A nanobody against the bacterial glycine cleavage system H protein

Let us begin with a lysine, perched on a turn between two strands of our target, the bacterial glycine cleavage system H protein. In this family, that lysine carries the lipoyl arm that shuttles reaction intermediates between enzymes.

Here was the target: MASDNVRTDRRYTKDHEWAKQENDLVVIGITAFAVEQLGDITLVNLDVKPGDTITAGTAFGTIESVKTLSDLFAPVSGKIQRVNADLESRPELVNDDCYGKAWMIEVVPSDQGELGTLMDPDAYVELLKTAAH

And here was the starting nanobody: QVQLVESGGGVVQPGRSLRLSCAASGFTPSIKYMGWYRQAPGKQRELVARIKLSDGYANYADSVKGRFTISRDNSKNTMYLQMNSLKPEDTAVYYCAAIARITHHMYELHWGQGTQVTVSS

Predicted starting complex, target first:
Amino acid sequence: MASDNVRTDRRYTKDHEWAKQENDLVVIGITAFAVEQLGDITLVNLDVKPGDTITAGTAFGTIESVKTLSDLFAPVSGKIQRVNADLESRPELVNDDCYGKAWMIEVVPSDQGELGTLMDPDAYVELLKTAAH
Amino acid sequence: QVQLVESGGGVVQPGRSLRLSCAASGFTPSIKYMGWYRQAPGKQRELVARIKLSDGYANYADSVKGRFTISRDNSKNTMYLQMNSLKPEDTAVYYCAAIARITHHMYELHWGQGTQVTVSS
Repeated sequence: MASDNVRTDRRYTKDHEWAKQENDLVVIGITAFAVEQLGDITLVNLDVKPGDTITAGTAFGTIESVKTLSDLFAPVSGKIQRVNADLESRPELVNDDCYGKAWMIEVVPSDQGELGTLMDPDAYVELLKTAAH
Repeated sequence: QVQLVESGGGVVQPGRSLRLSCAASGFTPSIKYMGWYRQAPGKQRELVARIKLSDGYANYADSVKGRFTISRDNSKNTMYLQMNSLKPEDTAVYYCAAIARITHHMYELHWGQGTQVTVSS
């Protein structure tokens, strides 16, 4: 079950994005639960470029399956360092490895405290138990 | 239930133009966007253009910017894609989509049957 596939090295939003601290950067993607809800991913559209500023809670892109489209919300504020260029041509990477190869953006955080306000893995597991379908 | 019927596809030579139409019925207030997508043989479906119904703001794929224009006739519930300066790379089945909000961040896509555009010399 996707609810059993939660990584312990990162934090989470209620909208099923993950945020992982990597040195000076925060790496962002979506959880296995989000992927399960969407199904086979057909399109990833990231609306940001390196150098752009994003604000926590605002959309940085969209992700689609054949029947469903979802906004992708920024977990933290900051400046975009990198965008995963592979996802445009290979959206199925999200189904294959949503926690690794299908990372979406890397952000230089502008507010170091924002990451600490996100759900830790245990809190996110609890959220998933109540979000049963 | 929204229903979408595409028309206007065909075979044209490079450099020519085509205009696709999407007739829509069964619109609901939850439909916030309409769009054109395309799928070439052996490739994944890709977004071509999307228009926000509330204000008419349009977004385009980089590959079609400056050549294609999405528009809508509010009085007829019809969306158009004007395709100028067509290239062989534009060859695909073109699909009309209606995009309906379910939640604050989730949308459901409704598809037409598709219309073939072939650009060849």

Every structure and outcome that follows was predicted by computer, and none was tested at the bench. Residues are numbered sequentially along each chain, without an antibody numbering scheme.

At the start, the binder's third variable loop, CDR3, lay alongside the target like an extra strand. Its His105, Tyr107 and Leu109 made backbone-to-backbone hydrogen bonds with the target's Asp71, Leu69 and Lys67, our lysine. The binder's Tyr37 and Arg50 met target Glu64, while its His104 and His105 reached target Asp15 and Phe73. Each mutant was built on the running best and compared with it.

1. As for Tyr57 to Ser with Ile99 to Met, the binder ended up binding better in the prediction. Position 57, in CDR2, had no lasting contact with the target before or after. In CDR3, Ile99 had none either, whereas methionine just grazed target Leu69. Meanwhile, the binder's Met106 eased away from target Thr68 and Ser70. These contacts hardly explained the gain, and neither mutation could be credited alone. Both were carried forward.

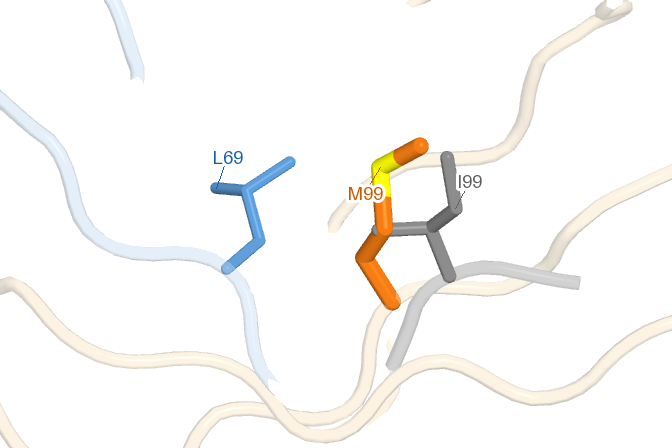
Ile99 to Met beside target Leu69, with the old side chain in gray, the new one in orange and the target's residues in blue. Throughout, dashed lines are the polar contacts of just the one model drawn; some don't hold up in repeat predictions, and the text doesn't count them.

2. Tyr107 to Arg yielded a binder predicted to grip the target far less firmly than the running best. The tyrosine, in the middle of the CDR3 strand, had rested against target Leu69 and paired with its backbone. With arginine, the binder could not be placed reliably. A flexible, charged side chain was presumably a poor substitute for a ring lying against leucine, and tyrosine stayed.

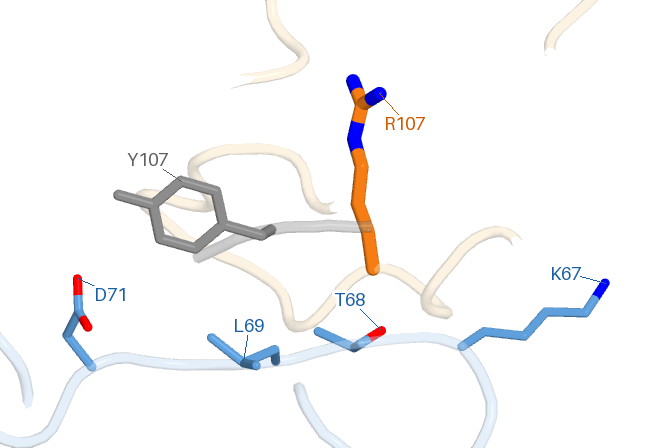
Tyr107 to Arg, laid onto the earlier design's pose, with target Lys67, Thr68, Leu69 and Asp71.

3. Predicted binding after Tyr107 to Arg with Leu109 to Tyr was far weaker. Leu109, also in CDR3, had nestled against target Lys67, Thr68 and Leu69, and this mutant gave no trustworthy arrangement to inspect. Since the arginine had been very damaging alone, we learned only that tyrosine at 109 did not rescue it. Neither mutation was kept.

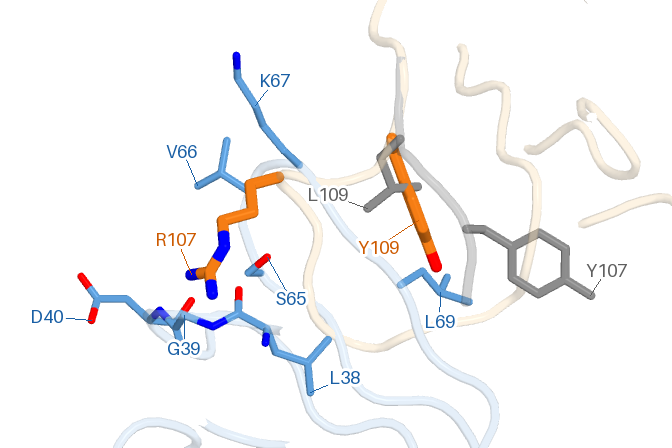
Tyr107 to Arg and Leu109 to Tyr, laid onto the earlier design's pose, near target Leu38, Val66, Lys67 and Leu69.

4. The binder was altered by Met106 to Val, and its predicted grip was thereby loosened. This CDR3 methionine had brushed target Gln37 and Leu38, on a helix, as well as Thr68, Leu69 and Ser70, on the strand. The shorter, branched valine brushed only the strand. Even a light reach toward the helix may have been useful, and methionine remained.

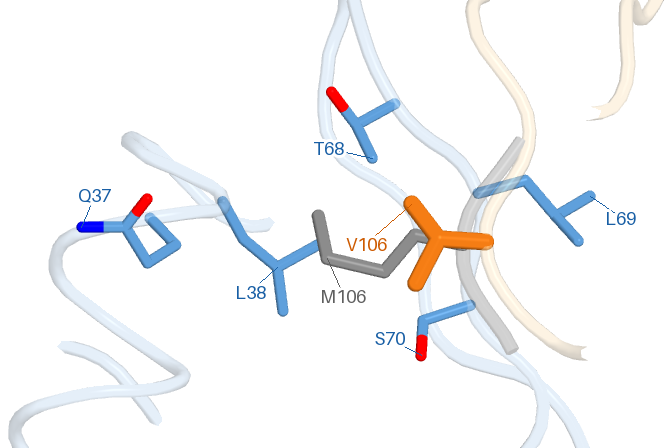
Met106 to Val, with target Gln37, Leu38, Thr68, Leu69 and Ser70.

5. With Arg50 to Met, the modelled binder ended up binding far worse. From CDR2, arginine had formed a salt bridge with target Glu64. Methionine, long but uncharged, offered only a glancing touch on target Leu69. Farther away, the binder's His105 lost its hydrogen bond and packing with target Asp15. The missing charge pair was the likeliest cause, and the mutant was set aside.

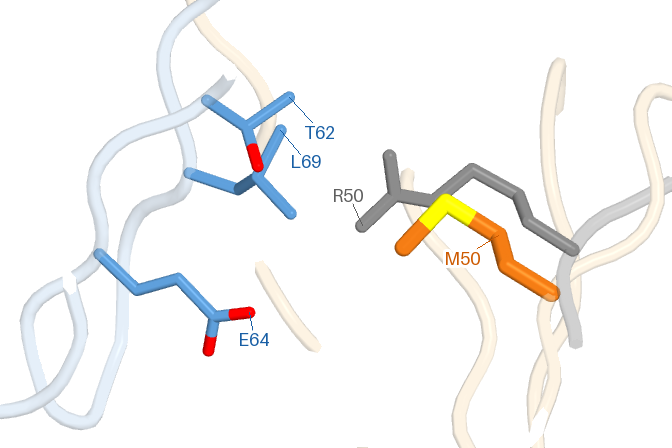
Arg50 to Met, with target Thr62, Glu64 and Leu69.

6. His105 to Tyr with Leu109 to Ile yielded a binder expected to grip about as firmly as the running best. At 105, tyrosine kept the contacts with target Phe73 and the Asp71 backbone, but shifted its hydrogen bond and packing from target Asp15 to His16. At 109, isoleucine kept leucine's contacts and added target Glu64. Either both mutations were neutral or their effects cancelled. The running best did not change.

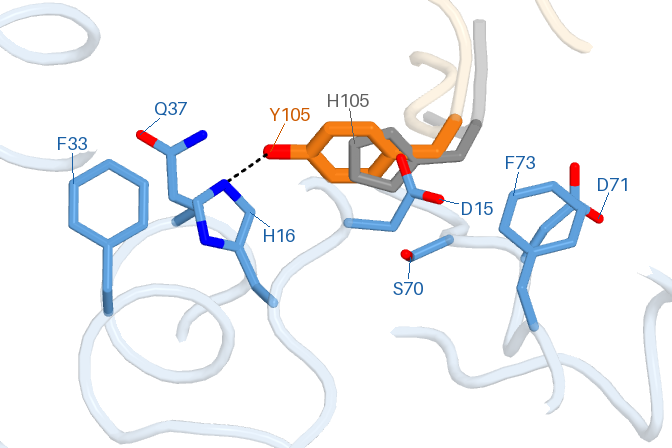
His105 to Tyr, with target Asp15, His16, Asp71 and Phe73.

7. Computed binding after Arg50 to Gln with Leu109 to Arg was far weaker, and no dependable complex emerged. Glutamine could not supply the charge that had paired with target Glu64, while the new arginine put a positive charge where leucine had lain against target Lys67 and Leu69. Either could have hurt, and both were dropped.

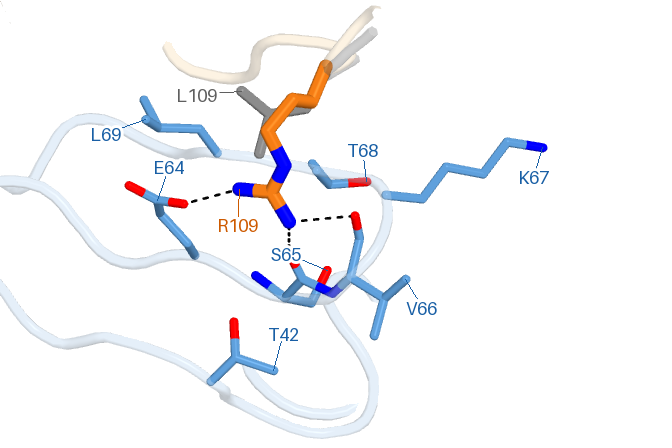
Leu109 to Arg, with target Thr42 and the stretch from Glu64 to Leu69.

8. The binder was next altered by Met99 to Tyr, which loosened its predicted grip. The ring pressed on target Leu69, which methionine had only grazed, and the binder's Tyr33 and Tyr107 gained contacts with target Asp71. But its His105 let go of target Asp15, its Trp111 lost a hydrogen bond to the backbone of target Val66, and its Asp62 came near the similarly charged target Glu88. The bulky ring may have nudged the whole binder out of position. Methionine was retained.

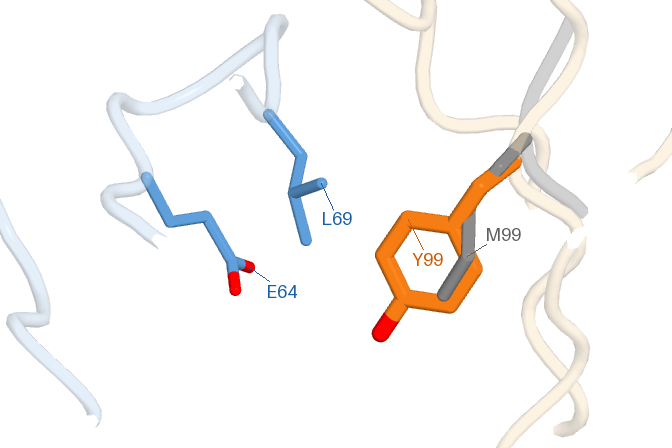
Met99 to Tyr, with target Glu64 and Leu69.

9. As for Arg50 to Gly, the binder ended up with far worse predicted binding. Glycine removed the side chain that had bridged to target Glu64, and the binder's placement became uncertain. Since long methionine had also fared badly here, the common problem appeared to be the lost positive charge. Arginine stayed.

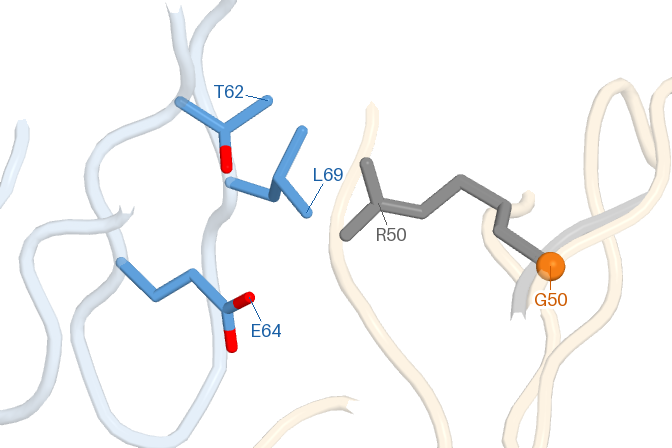
Arg50 to Gly, laid onto the earlier design's pose, with target Thr62, Glu64 and Leu69.

10. Tyr107 to Lys yielded a binder computed to hold the target far less firmly than the running best. You might have expected lysine to suit nearby target Asp71, but no convincing complex appeared. As with arginine, giving up the ring against target Leu69 seemed to cost more than a charge could repay, and the mutation was discarded.

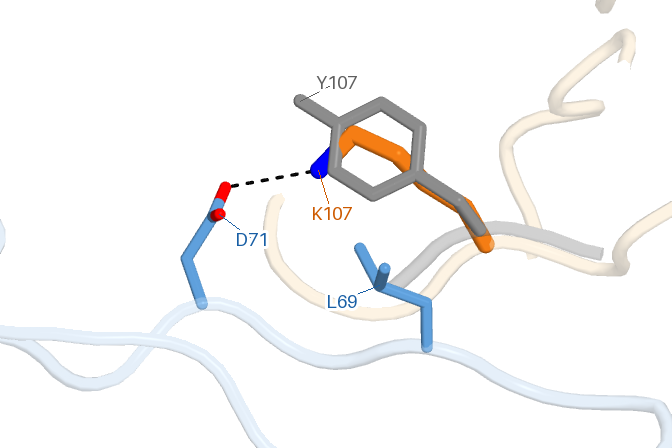
Tyr107 to Lys, with target Leu69 and Asp71.

11. Predicted binding after Leu109 to Ile was stronger. Isoleucine preserved the backbone bond to target Lys67 and the packing along Lys67, Thr68 and Leu69, and it also leaned on target Glu64. Branching closer to the backbone apparently fitted this turn better. In hindsight, tyrosine at 105 had probably cancelled this benefit in mutant 6. This became the running best.

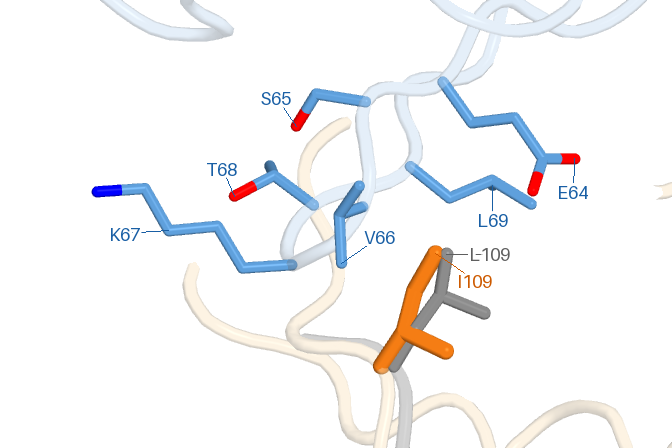
Leu109 to Ile, with the target's turn from Glu64 to Leu69.

12. The binder was altered by Arg50 to Ser and His105 to Tyr, and its modelled grip was greatly loosened. Arg50 had by now a hydrogen bond to target Thr62 besides its salt bridge with Glu64, and serine held on to neither. Tyrosine at 105 added packing against target His16 but lost the hydrogen bonds to Asp15 and Ser70. Earlier single mutants suggested that losing arginine could suffice for such a fall. Neither mutation was kept.

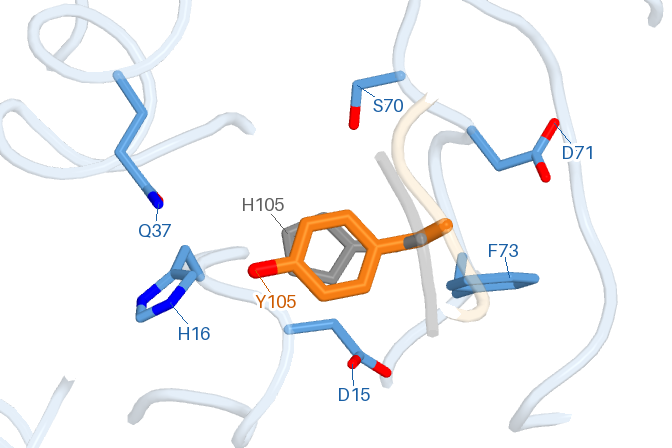
His105 to Tyr, with target Asp15, His16, Ser70 and Phe73.

13. With His105 to Val and Ile109 to Trp, the binder ended up binding far worse in the prediction, and its position could not be trusted. Valine had no side-chain hydrogen bond to offer target Asp15, and tryptophan may have been too large for isoleucine's place beside target Lys67. With both ends of the CDR3 strand changed together, the blame could not be divided. The running best stood.

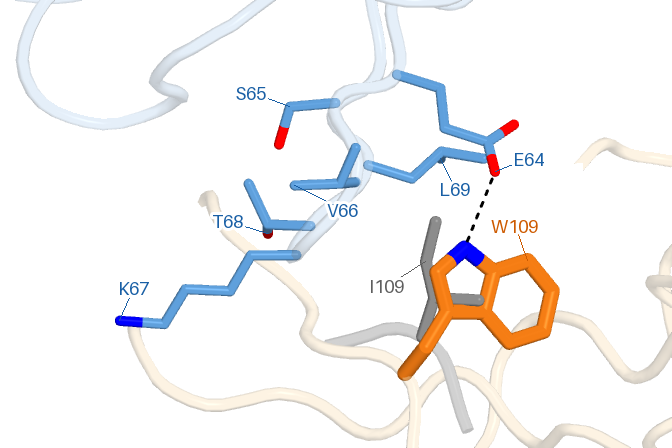
Ile109 to Trp, with target residues Glu64 through Leu69.

14. Tyr33 to Lys with Tyr107 to Phe yielded a binder predicted to grip more firmly than the running best. In CDR1, Tyr33 had scarcely reached target Asp71, whereas lysine formed a salt bridge with it. Phenylalanine gave up the hydrogen bond that Tyr107 had made to that aspartate, but kept the packing and backbone pairing with target Leu69. In the binder's framework, Tyr37 settled against target Leu43, and Lys65 drew near the like charge of target Lys49. The salt bridge was a plausible source of the gain, though this pair alone could not show that. Both mutations were carried forward.

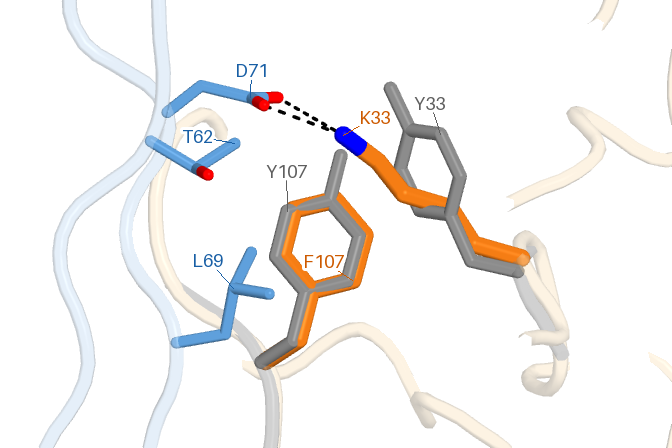
Tyr107 to Phe and Tyr33 to Lys, with target Thr62, Leu69 and Asp71.

15. Expected binding after Phe107 to Tyr was about the same. Restoring the hydroxyl restored the hydrogen bond to target Asp71, and the contacts with target Leu69 persisted. So the ring appeared to be what counted at 107, which pointed to Lys33 as the source of the previous gain. The running best kept phenylalanine.

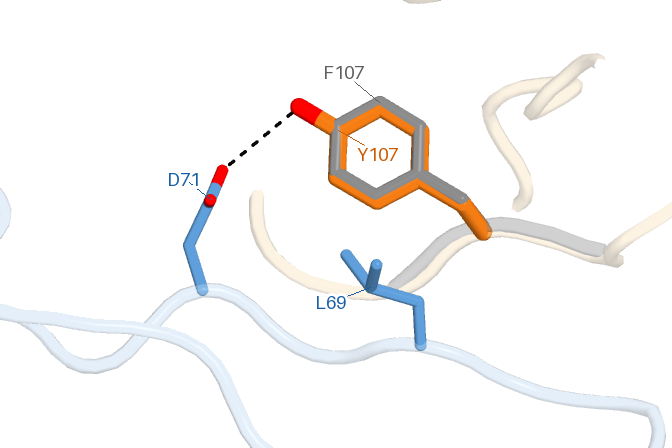
Phe107 to Tyr, with target Leu69 and Asp71.

16. The binder was altered by His105 to Tyr and Glu108 to Tyr, and its predicted grip slackened. Tyr105 traded histidine's hydrogen bond to target Asp15 for bonds to target His16 and Gln37. Tyr108, also in CDR3, lay against target Lys67, which glutamate had only skimmed, and the binder's Met106 settled on target Leu38. The added contacts may not have made up for losing the Asp15 bond and a negative charge near the lysine, but the two mutations were not separated. Neither was adopted.

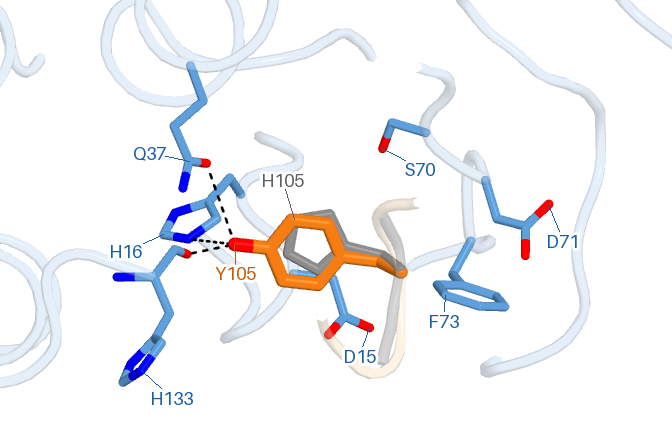
His105 to Tyr, with target Asp15, His16, Gln37 and Phe73.

The best design overall was mutant 14, predicted to bind far better than the start, with a confidently modelled interface. It carried Tyr33 to Lys, Tyr57 to Ser, Ile99 to Met, Tyr107 to Phe and Leu109 to Ile.

Its sequence was: QVQLVESGGGVVQPGRSLRLSCAASGFTPSIKKMGWYRQAPGKQRELVARIKLSDGSANYADSVKGRFTISRDNSKNTMYLQMNSLKPEDTAVYYCAAMARITHHMFEIHWGQGTQVTVSS

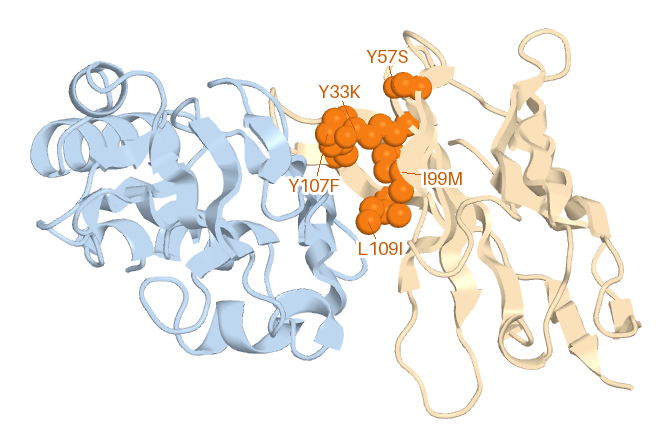
The whole final complex, with the target in pale blue, the binder in pale orange and the side chains that differ from the start as orange spheres.

So what did this target want from a binder? The predictions favored a CDR3 strand paired with the target's backbone from Lys67 to Asp71. Along it, they favored histidine at 105 facing target Asp15 and Phe73, methionine over valine at 106, phenylalanine or tyrosine at 107 against target Leu69, and isoleucine at 109 against the turn. Beside that strand, they favored positive partners for the target's acids: Arg50 for Glu64 and, by inference, Lys33 for Asp71. The binder's Ser57 and Met99 were supported as an improvement only together.

Above all, the predictions argued against removing the binder's Arg50 or replacing its ring at 107 with a positive charge. They also disfavored tyrosine at 99 and, less certainly because other mutations came along, large or charged residues at 109 and replacements for His105. Extra contacts were no guarantee of better predicted binding when they came at the expense of existing hydrogen bonds.